# Mutating a minibinder against a Sphingomonas PilZ domain protein

The target was a PilZ domain-containing protein from Sphingomonas.

Target sequence: MFAARVQPERRQSERDEVFYRTRASAVGLGSFSAQVVNISANGFMARTEAEVAIGQTLSIRLPVIGEVKAEVRWSLGGRIGCQFVRMIDLASYLELLGTLLKEAR

Starting minibinder sequence: QKVFSMSESLDFVEDMAKQVGNEEALAFVESVRAKDDKRAIPVLNKFMNKAEGFGGELTDEDMRELLEKLLEEYKEVVQ

Backbone model:
Amino acid sequence: MFAARVQPERRQSERDEVFYRTRASAVGLGSFSAQVVNISANGFMARTEAEVAIGQTLSIRLPVIGEVKAEVRWSLGGRIGCQFVRMIDLASYLELLGTLLKEAR
Amino acid sequence: QKVFSMSESLDFVEDMAKQVGNEEALAFVESVRAKDDKRAIPVLNKFMNKAEGFGGELTDEDMRELLEKLLEEYKEVVQ
């Protein structure tokens, strides 16, 4: 027997702290800088001065996996929370994370 | 866990309060800024760490709950 809906318990866990400066772009904003500070296989939080809107799709450049698309879920106080359009598979995520932690110095 | 500056935390709270229409949280931000009230630092850090745990999945409901908890805890600090 299955529950009528899935509880979102994973929303607050399994995120990795990083510090990675990169470029992102979105329709109507062109290219802008973003500093990724928190990441998981499902999404990331970044600092940016760009005024992106909730629901906007952006492309962000990440090591290993290249440019990936994410949807802006919130934008508050110079930070944005984004969910990847397609979750990063575990093997790629681990390789990406290893690179991000090396470059976050 | 992480330490955030008071200025950066207050900017975040302010935008969140505007998004969900929480006037008490806006008054909190204005008061803490005006007084440079360092007593807010521990409650702001706790708030920021919890908010970051949501990452890209933070909803308006989550924002409302986070702000209510922040205000409740601040009142305990200033009593």
């Amino acid at each position: 027997m299955f529950a009528a809906r899935v509880q979102p318990e994973r929303r607050q866990s399994e995120r990795d702290e990083v510090f990675y400066r990169t470029r992102a772009s979105a329709v109507g904003l062109g290219s802008f800088s973003a500093q990724v500070v928190n990441i998981s296989a499902n999404g990331f939080m970044a600092r940016t001065e760009a005024e992106v809107a909730i629901g906007q799709t952006l492309s962000i450049r990440l090591p290993v996996i290249g440019e990936v698309k994410a949807e802006v879920r919130w934008s508050l106080g110079g930070r944005i929370g984004c969910q990847f359009v397609r979750m990063i598979d575990l093997a790629s995520y681990l390789e990406l994370l290893g690179t991000l932690l090396k470059e976050a110095r | 866990q992480k330490v955030f500056s008071m200025s950066e935390s207050l900017d975040f709270v302010e935008d969140m309060a505007k998004q969900v229409g929480n006037e008490e949280a806006l008054a909190f931000v204005e008061s803490v800024r005006a007084k440079d009230d360092k007593r807010a630092i521990p409650v702001l850090n706790k708030f920021m760490n919890k908010a970051e745990g949501f990452g890209g999945e933070l909803t308006d409901e989550d924002m409302r709950e986070l702000l209510e908890k922040l205000l409740e805890e601040y009142k305990e600090v200033v009593q």

All structures and binding outcomes described here were computed rather than measured.

## K2S + E8R + G53I

In the starting binder, loop residue K2 lay against target E17, E8 in helix 1 formed salt bridges with target R47 and R79, and G53 in helix 3 grazed target R11, Q12, S13 and R15. Computed binding went down, and the starting design remained the current lead. The variant could not be placed reliably. An arginine facing two target arginines may have been repelled, though E8R was not tested alone.

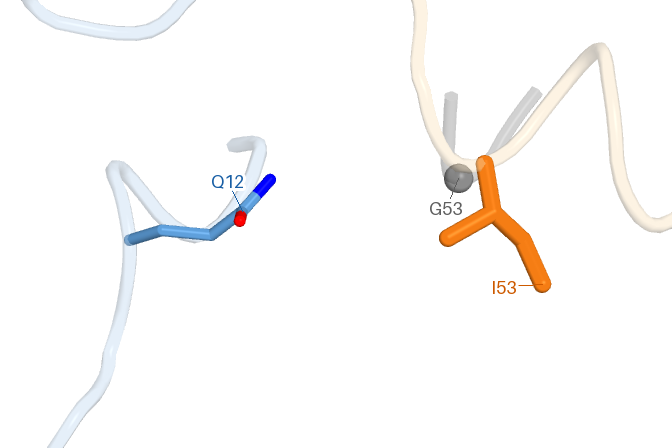
G53I near target Q12, with the old residue in gray, the new one in orange and the target's in blue. Throughout, dashed lines are the polar contacts of just the one model drawn; some don't hold up in repeat predictions, and the text doesn't count them.

## D11N + G56D

Binder D11 in helix 1 barely reached target G77, while loop residue G56 skimmed target R15, F44, R73, W74, G81 and C82. Computed binding went up sharply, making this variant the current lead.

D56 formed a salt bridge with target R15, hydrogen-bonded to the backbone of target F44 and rested against target G43, G81 and C82. Binder D15 and Q19 gained packing against target G77 and L76, respectively. Since N11 stayed peripheral, the likelier cause was a polar side chain filling space that glycine had left empty, although neither mutation was isolated.

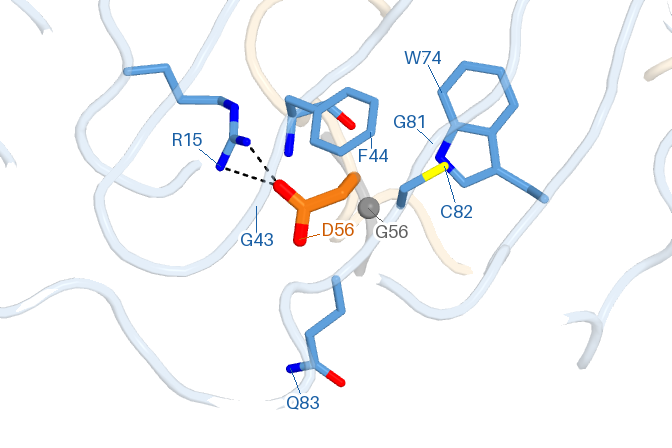
G56D among target R15, G43, F44, G81 and C82.

## K2R + F12L

Binder K2 touched target E17, and F12 in helix 1 lay across target W74, L76 and R79. The pair sent computed binding far down. R2 made a salt bridge with target E17 but approached the like charge of target R47. L12 kept only target L76, which binder M16 no longer touched. Leucine probably could not cover the surface that an aromatic ring had spanned.

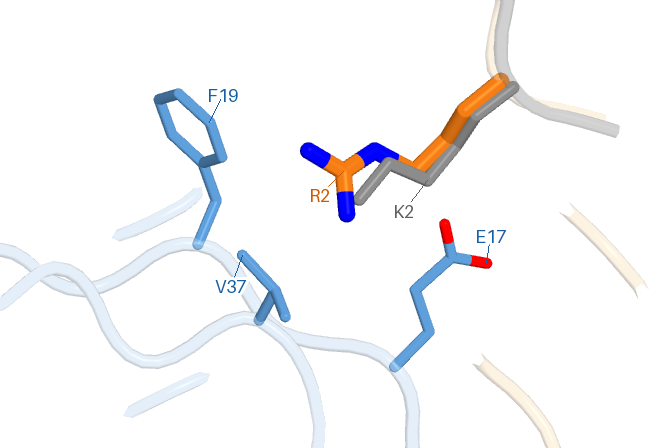
K2R beside target E17, F19 and V37.

## K2E + D15E

Binder K2 rested on target E17, while D15 in helix 1 touched target L76 and G77 and hydrogen-bonded to the latter's backbone. Computed binding went down steeply. E15 preserved those contacts, but E2 only brushed target R47, and binder E8 lost its salt bridge to that arginine. The charge reversal may have disturbed this network, though a cost from the longer E15 could not be excluded.

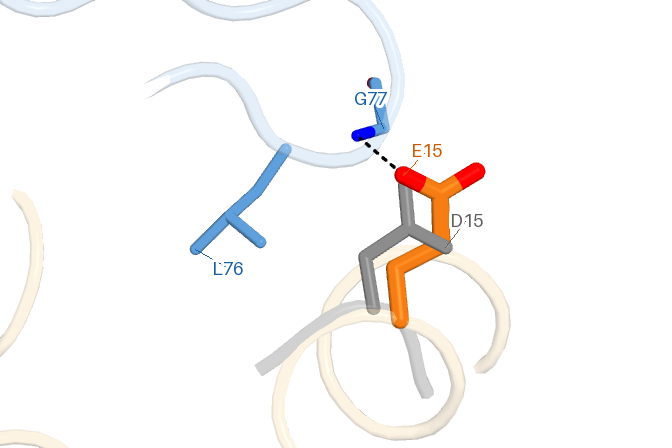
D15E beside target L76 and G77.

## D56G + M63Q

Binder D56 engaged target R15, G43, F44, G81 and C82, and M63 in helix 4 leaned on target L76. With both replaced, computed binding went down greatly, and no dependable pose emerged. Emptying the aspartate's site while making a hydrophobic contact polar probably weakened two parts of the interface at once.

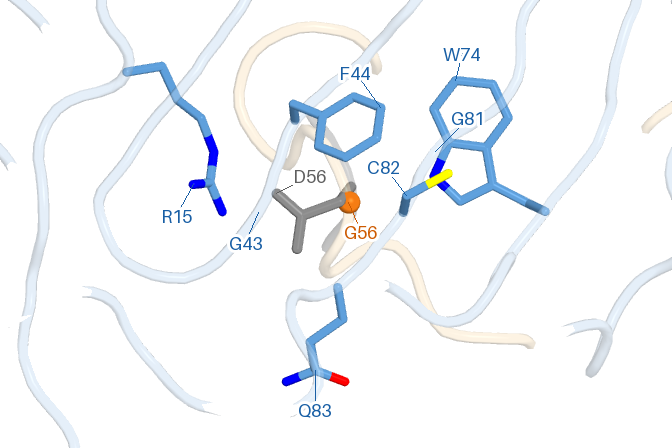
D56G among target R15, G43, F44, G81 and C82.

## D56N + D62E

Binder D56 held its salt bridge with target R15, whereas D62 in helix 4 scarcely touched target R11. Computed binding went down. N56 hydrogen-bonded to target R15, W74 and C82, and binder E62 and E57 gained salt bridges with target R11 and R15, respectively. Binder D15 and Q19, however, lost some packing. With so many gains, the contacts did not readily explain the decline.

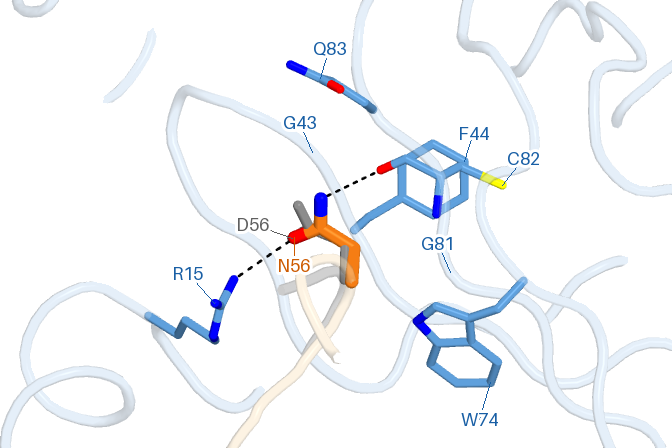
D56N among target R15, F44, W74 and C82.

## S31K + G53Q + F54Y

Binder S31 in helix 2 had no steady target contact. In helix 3, G53 grazed target Q12 and R15, and F54 lay against target R11 and Q12. Computed binding went up, and all three mutations joined D11N + G56D in the current lead. K31 still had no steady partner, Q53 and Y54 only brushed target R15, and binder E57 gained a hydrogen bond to target S13. The benefit may have been indirect, through the positioning of the loop after helix 3.

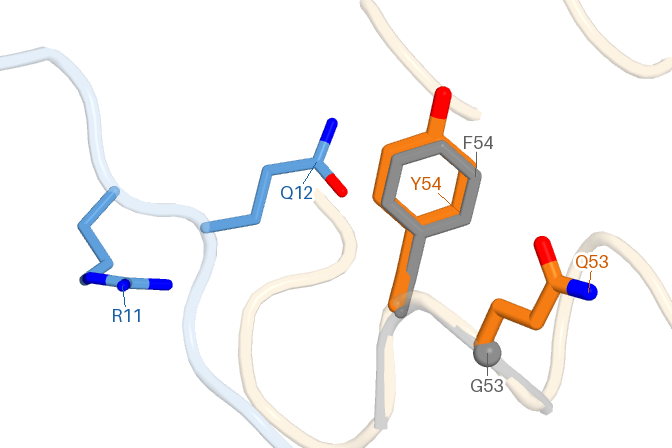
G53Q + F54Y near target R11 and Q12.

## F4E + Y54Q

Binder loop residue F4 packed against target R79, and Y54 lightly touched target R15. Here computed binding went down. E4 formed a salt bridge with target R79 while binder E8 lost its own, suggesting that the two acids competed. New links to target R15, from the Q54 backbone and binder E57, apparently did not compensate.

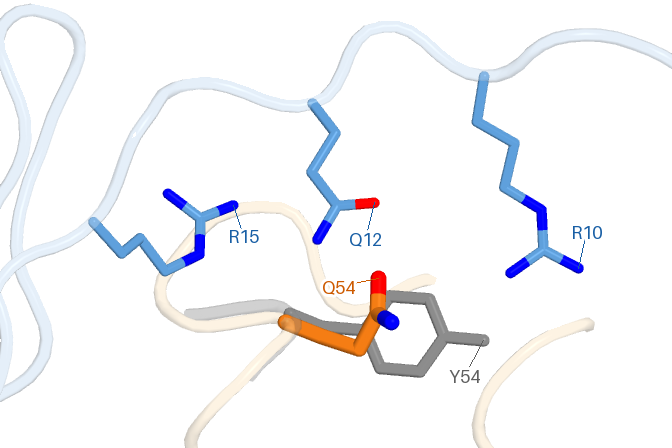
Y54Q near target R10, Q12 and R15.

## D15L + G55M

Binder D15 touched target L76 and hydrogen-bonded to target G77, while the backbone of loop residue G55 hydrogen-bonded to target W74. Computed binding went down sharply, with no trustworthy pose. Leucine's side chain cannot hydrogen-bond, and methionine may have crowded the closely fitting loop, so either could have been responsible.

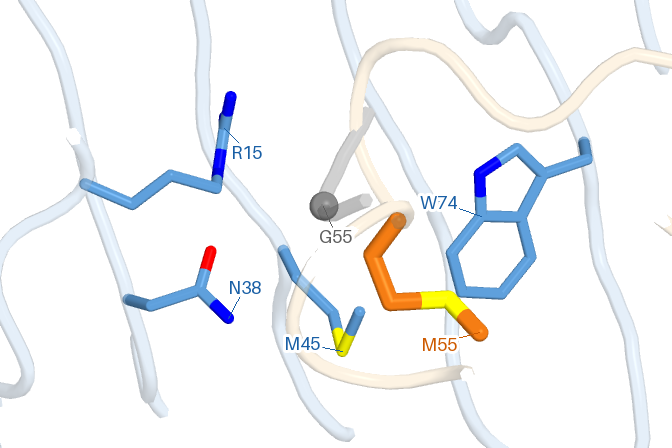
G55M, laid onto the current lead's pose, near target R15, N38, M45 and W74.

## D15W + Q53D

Binder D15 sat at target L76 and G77, and Q53 just reached target R15. This variant took computed binding far down. The binder adopted a different pose, in which D53 had no steady contact and W15 lay against target F44, M45, R73, W74, G81 and C82. The large ring seemingly competed for the patch that binder D56 had occupied.

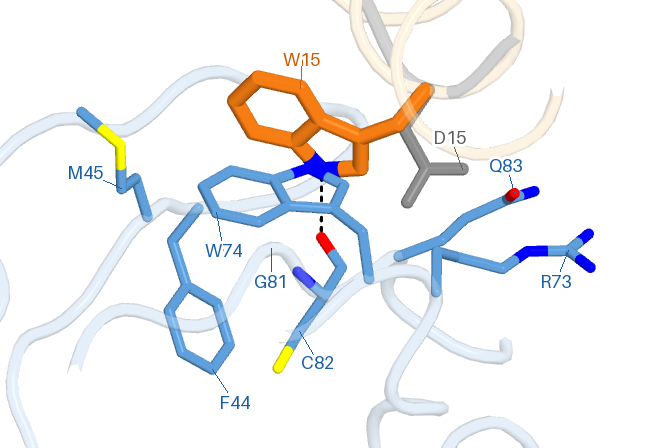
D15W, with the old binder laid onto the new pose, near target F44, M45, W74 and C82.

## D15E + D56G + M63Q

Binder D15 bonded to the target G77 backbone, D56 paired with target R15, and M63 covered target W74 and L76. Computed binding went down heavily, and the complex could not be modelled with confidence. D56G + M63Q had done the same in the previous lead, so that pair may have been enough to explain the loss.

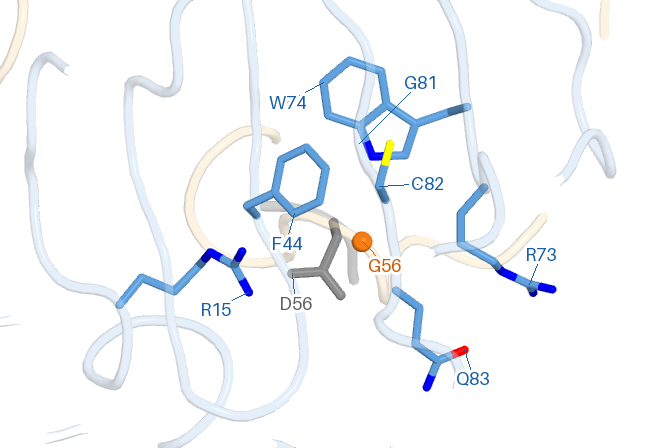
D56G near target R15, F44, R73, W74 and C82.

## F12Y + A51S + D56H

Binder F12 spanned target W74, L76 and R79, A51 in helix 3 grazed target M45, and D56 bridged to target R15. Computed binding stayed about level, and the current lead was kept.

Y12 retained all three ring contacts, and S51 had no steady partner. H56 lacked the salt bridge but packed more widely, reaching target N42 and Q83, while binder E57 and D62 paired with target R15 and R5, respectively. A negative charge at position 56 thus appeared dispensable when other contacts made up for it.

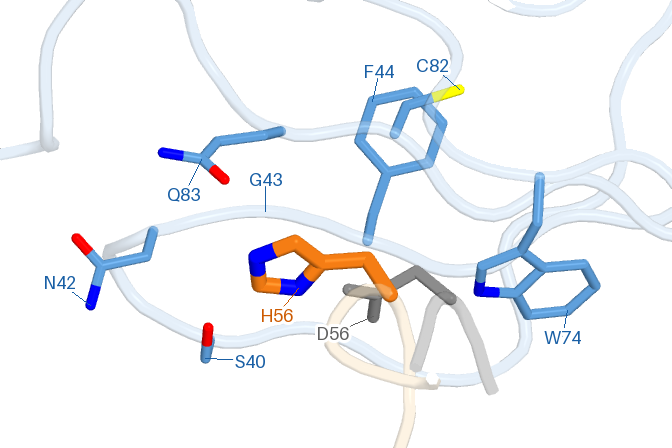
D56H among target N42, G43, F44, W74, C82 and Q83.

## E8Y + E57Y

Binder E8 paired with target R47 and R79, and loop residue E57 hydrogen-bonded to target S13. Computed binding went down by a wide margin, leaving no reliable pose to inspect. Trading two acids for bulky neutral rings probably suited this arginine-rich surface poorly.

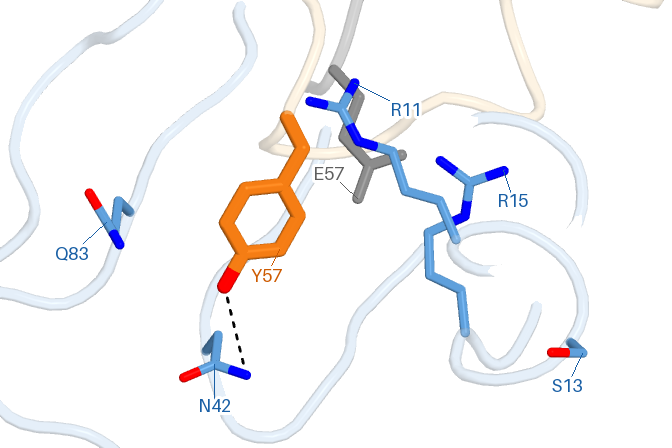
E57Y near target R11, S13 and R15.

## K2I + L58M

Binder K2 now only grazed target E17 and V37, while loop residue L58 rested on target W74. Computed binding went down. I2 brushed target E17, and M58 still met target W74. Binder E52 came close to the like charge of target E17, a repulsion that losing the lysine may have aggravated.

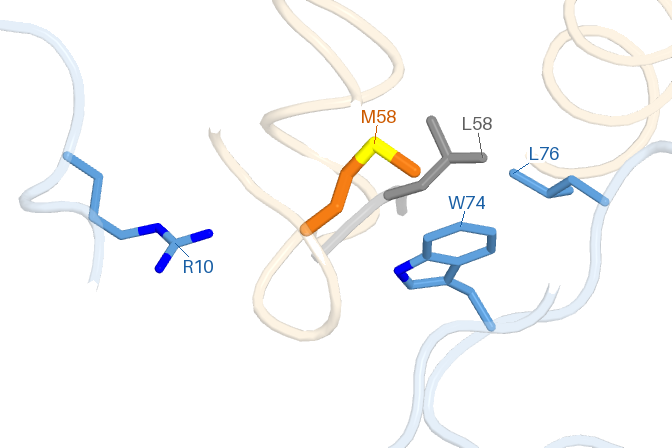
L58M beside target R10, W74 and L76.

## K2N + G55W

Binder K2 lightly contacted target E17 and V37, and G55 made its backbone hydrogen bond to target W74. Computed binding went down steeply, and no convincing pose was found. As with G55M, a large side chain plausibly obstructed the backbone's close approach, though neither mutation was tried alone.

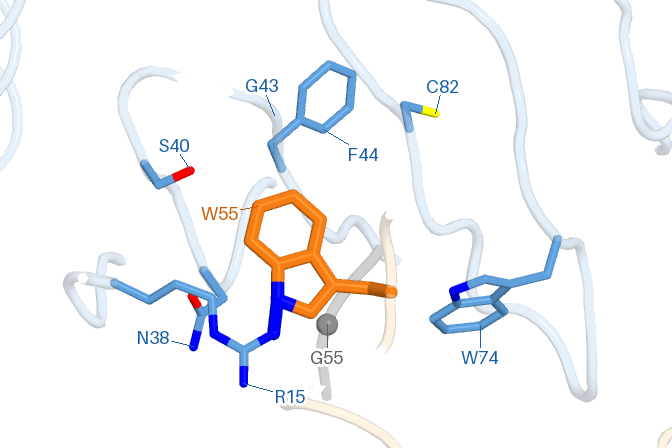
G55W among target R15, N38, S40 and W74.

## D56E + E57V

Binder D56 linked target R15 and the target F44 backbone, next to the hydrogen bond from E57 to target S13. With these mutations, computed binding went down. E56 kept the salt bridge but lost the backbone bond, and V57 exchanged its hydrogen bond for packing against target R11. Glutamate may have been too long to satisfy both partners, and the lost polarity at position 57 may also have mattered.

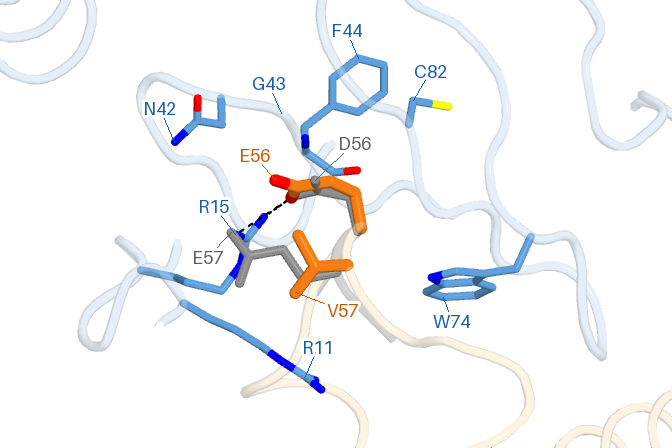
D56E + E57V near target R11, R15, G43, F44 and C82.

## M48P + D56Y

Binder M48 in helix 3 barely met target R79, and D56 bonded to target R15 and F44. Computed binding went far down. Y56 packed against target N42, G43, G81, C82 and Q83 without either polar bond, and P48 made no steady contact. Binder E8 lost both salt bridges, and F12 left target W74. Proline may have distorted the helix, but its effect could not be separated from tyrosine's.

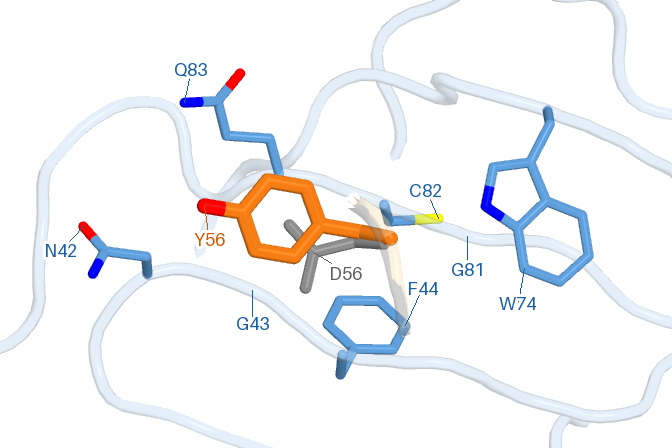
D56Y among target N42, G43, G81, C82 and Q83.

## M48Q + E52M + D56V

Binder M48 grazed target R79, and D56 bonded to target R15 and F44. E52 in helix 3 paired with target R79, packed against target M45 and made a backbone hydrogen bond to target N38. Computed binding went down sharply. Q48 remained peripheral, while M52 and V56 offered only packing. Binder F12 lost target W74 and R79, and E57 lost target S13. Removing two salt bridges probably loosened the wider interface.

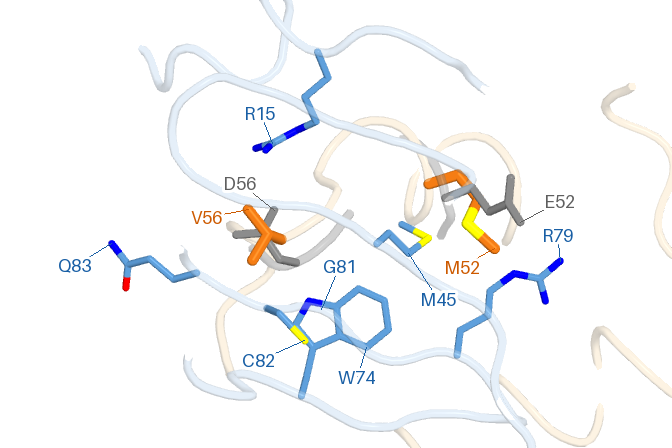
E52M + D56V near target R15, M45, R79, G81 and C82.

## The final design: D11N + S31K + G53Q + F54Y + G56D

The best design carried these five mutations. Its computed binding was far above that of the starting design, and its interface was predicted with confidence.

Final sequence: QKVFSMSESLNFVEDMAKQVGNEEALAFVEKVRAKDDKRAIPVLNKFMNKAEQYGDELTDEDMRELLEKLLEEYKEVVQ

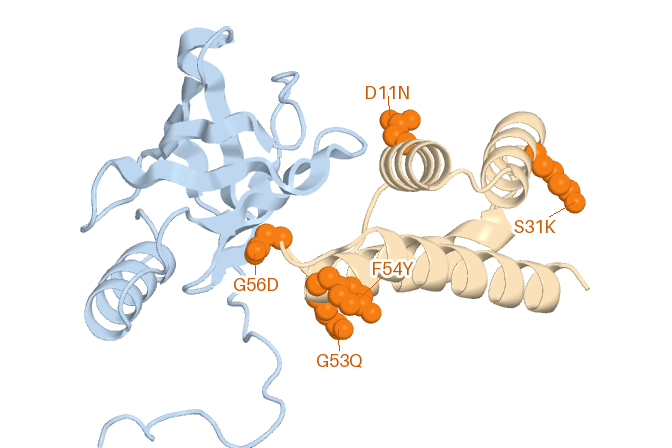
The final complex, with the target in pale blue, the binder in pale orange and the mutated side chains as orange spheres.

## What the target wanted from a binder

The predictions favored a hydrophobic center flanked by acids. Binder F12, M16, L58 and M63 covered the patch at target W74 and L76, helped by Q19, while binder F4 lay against target R79. An aromatic ring seemed to suit position 12. Binder E8 paired with target R47 and R79, binder E52 also met target R79, and the short D15 bonded to the target G77 backbone.

In the binder loop after helix 3, the predictions favored glycine at 55, aspartate at 56 and glutamate at 57. Aspartate reached both target R15 and the target F44 backbone, although histidine was tolerated in one combination.

Because mutations came in groups, the cautions remained inferences. The predictions argued against bulk at binder position 55, glycine or valine at 56, larger residues at 15, leucine at 12, proline in helix 3, and removal of the acids that faced the target's arginines.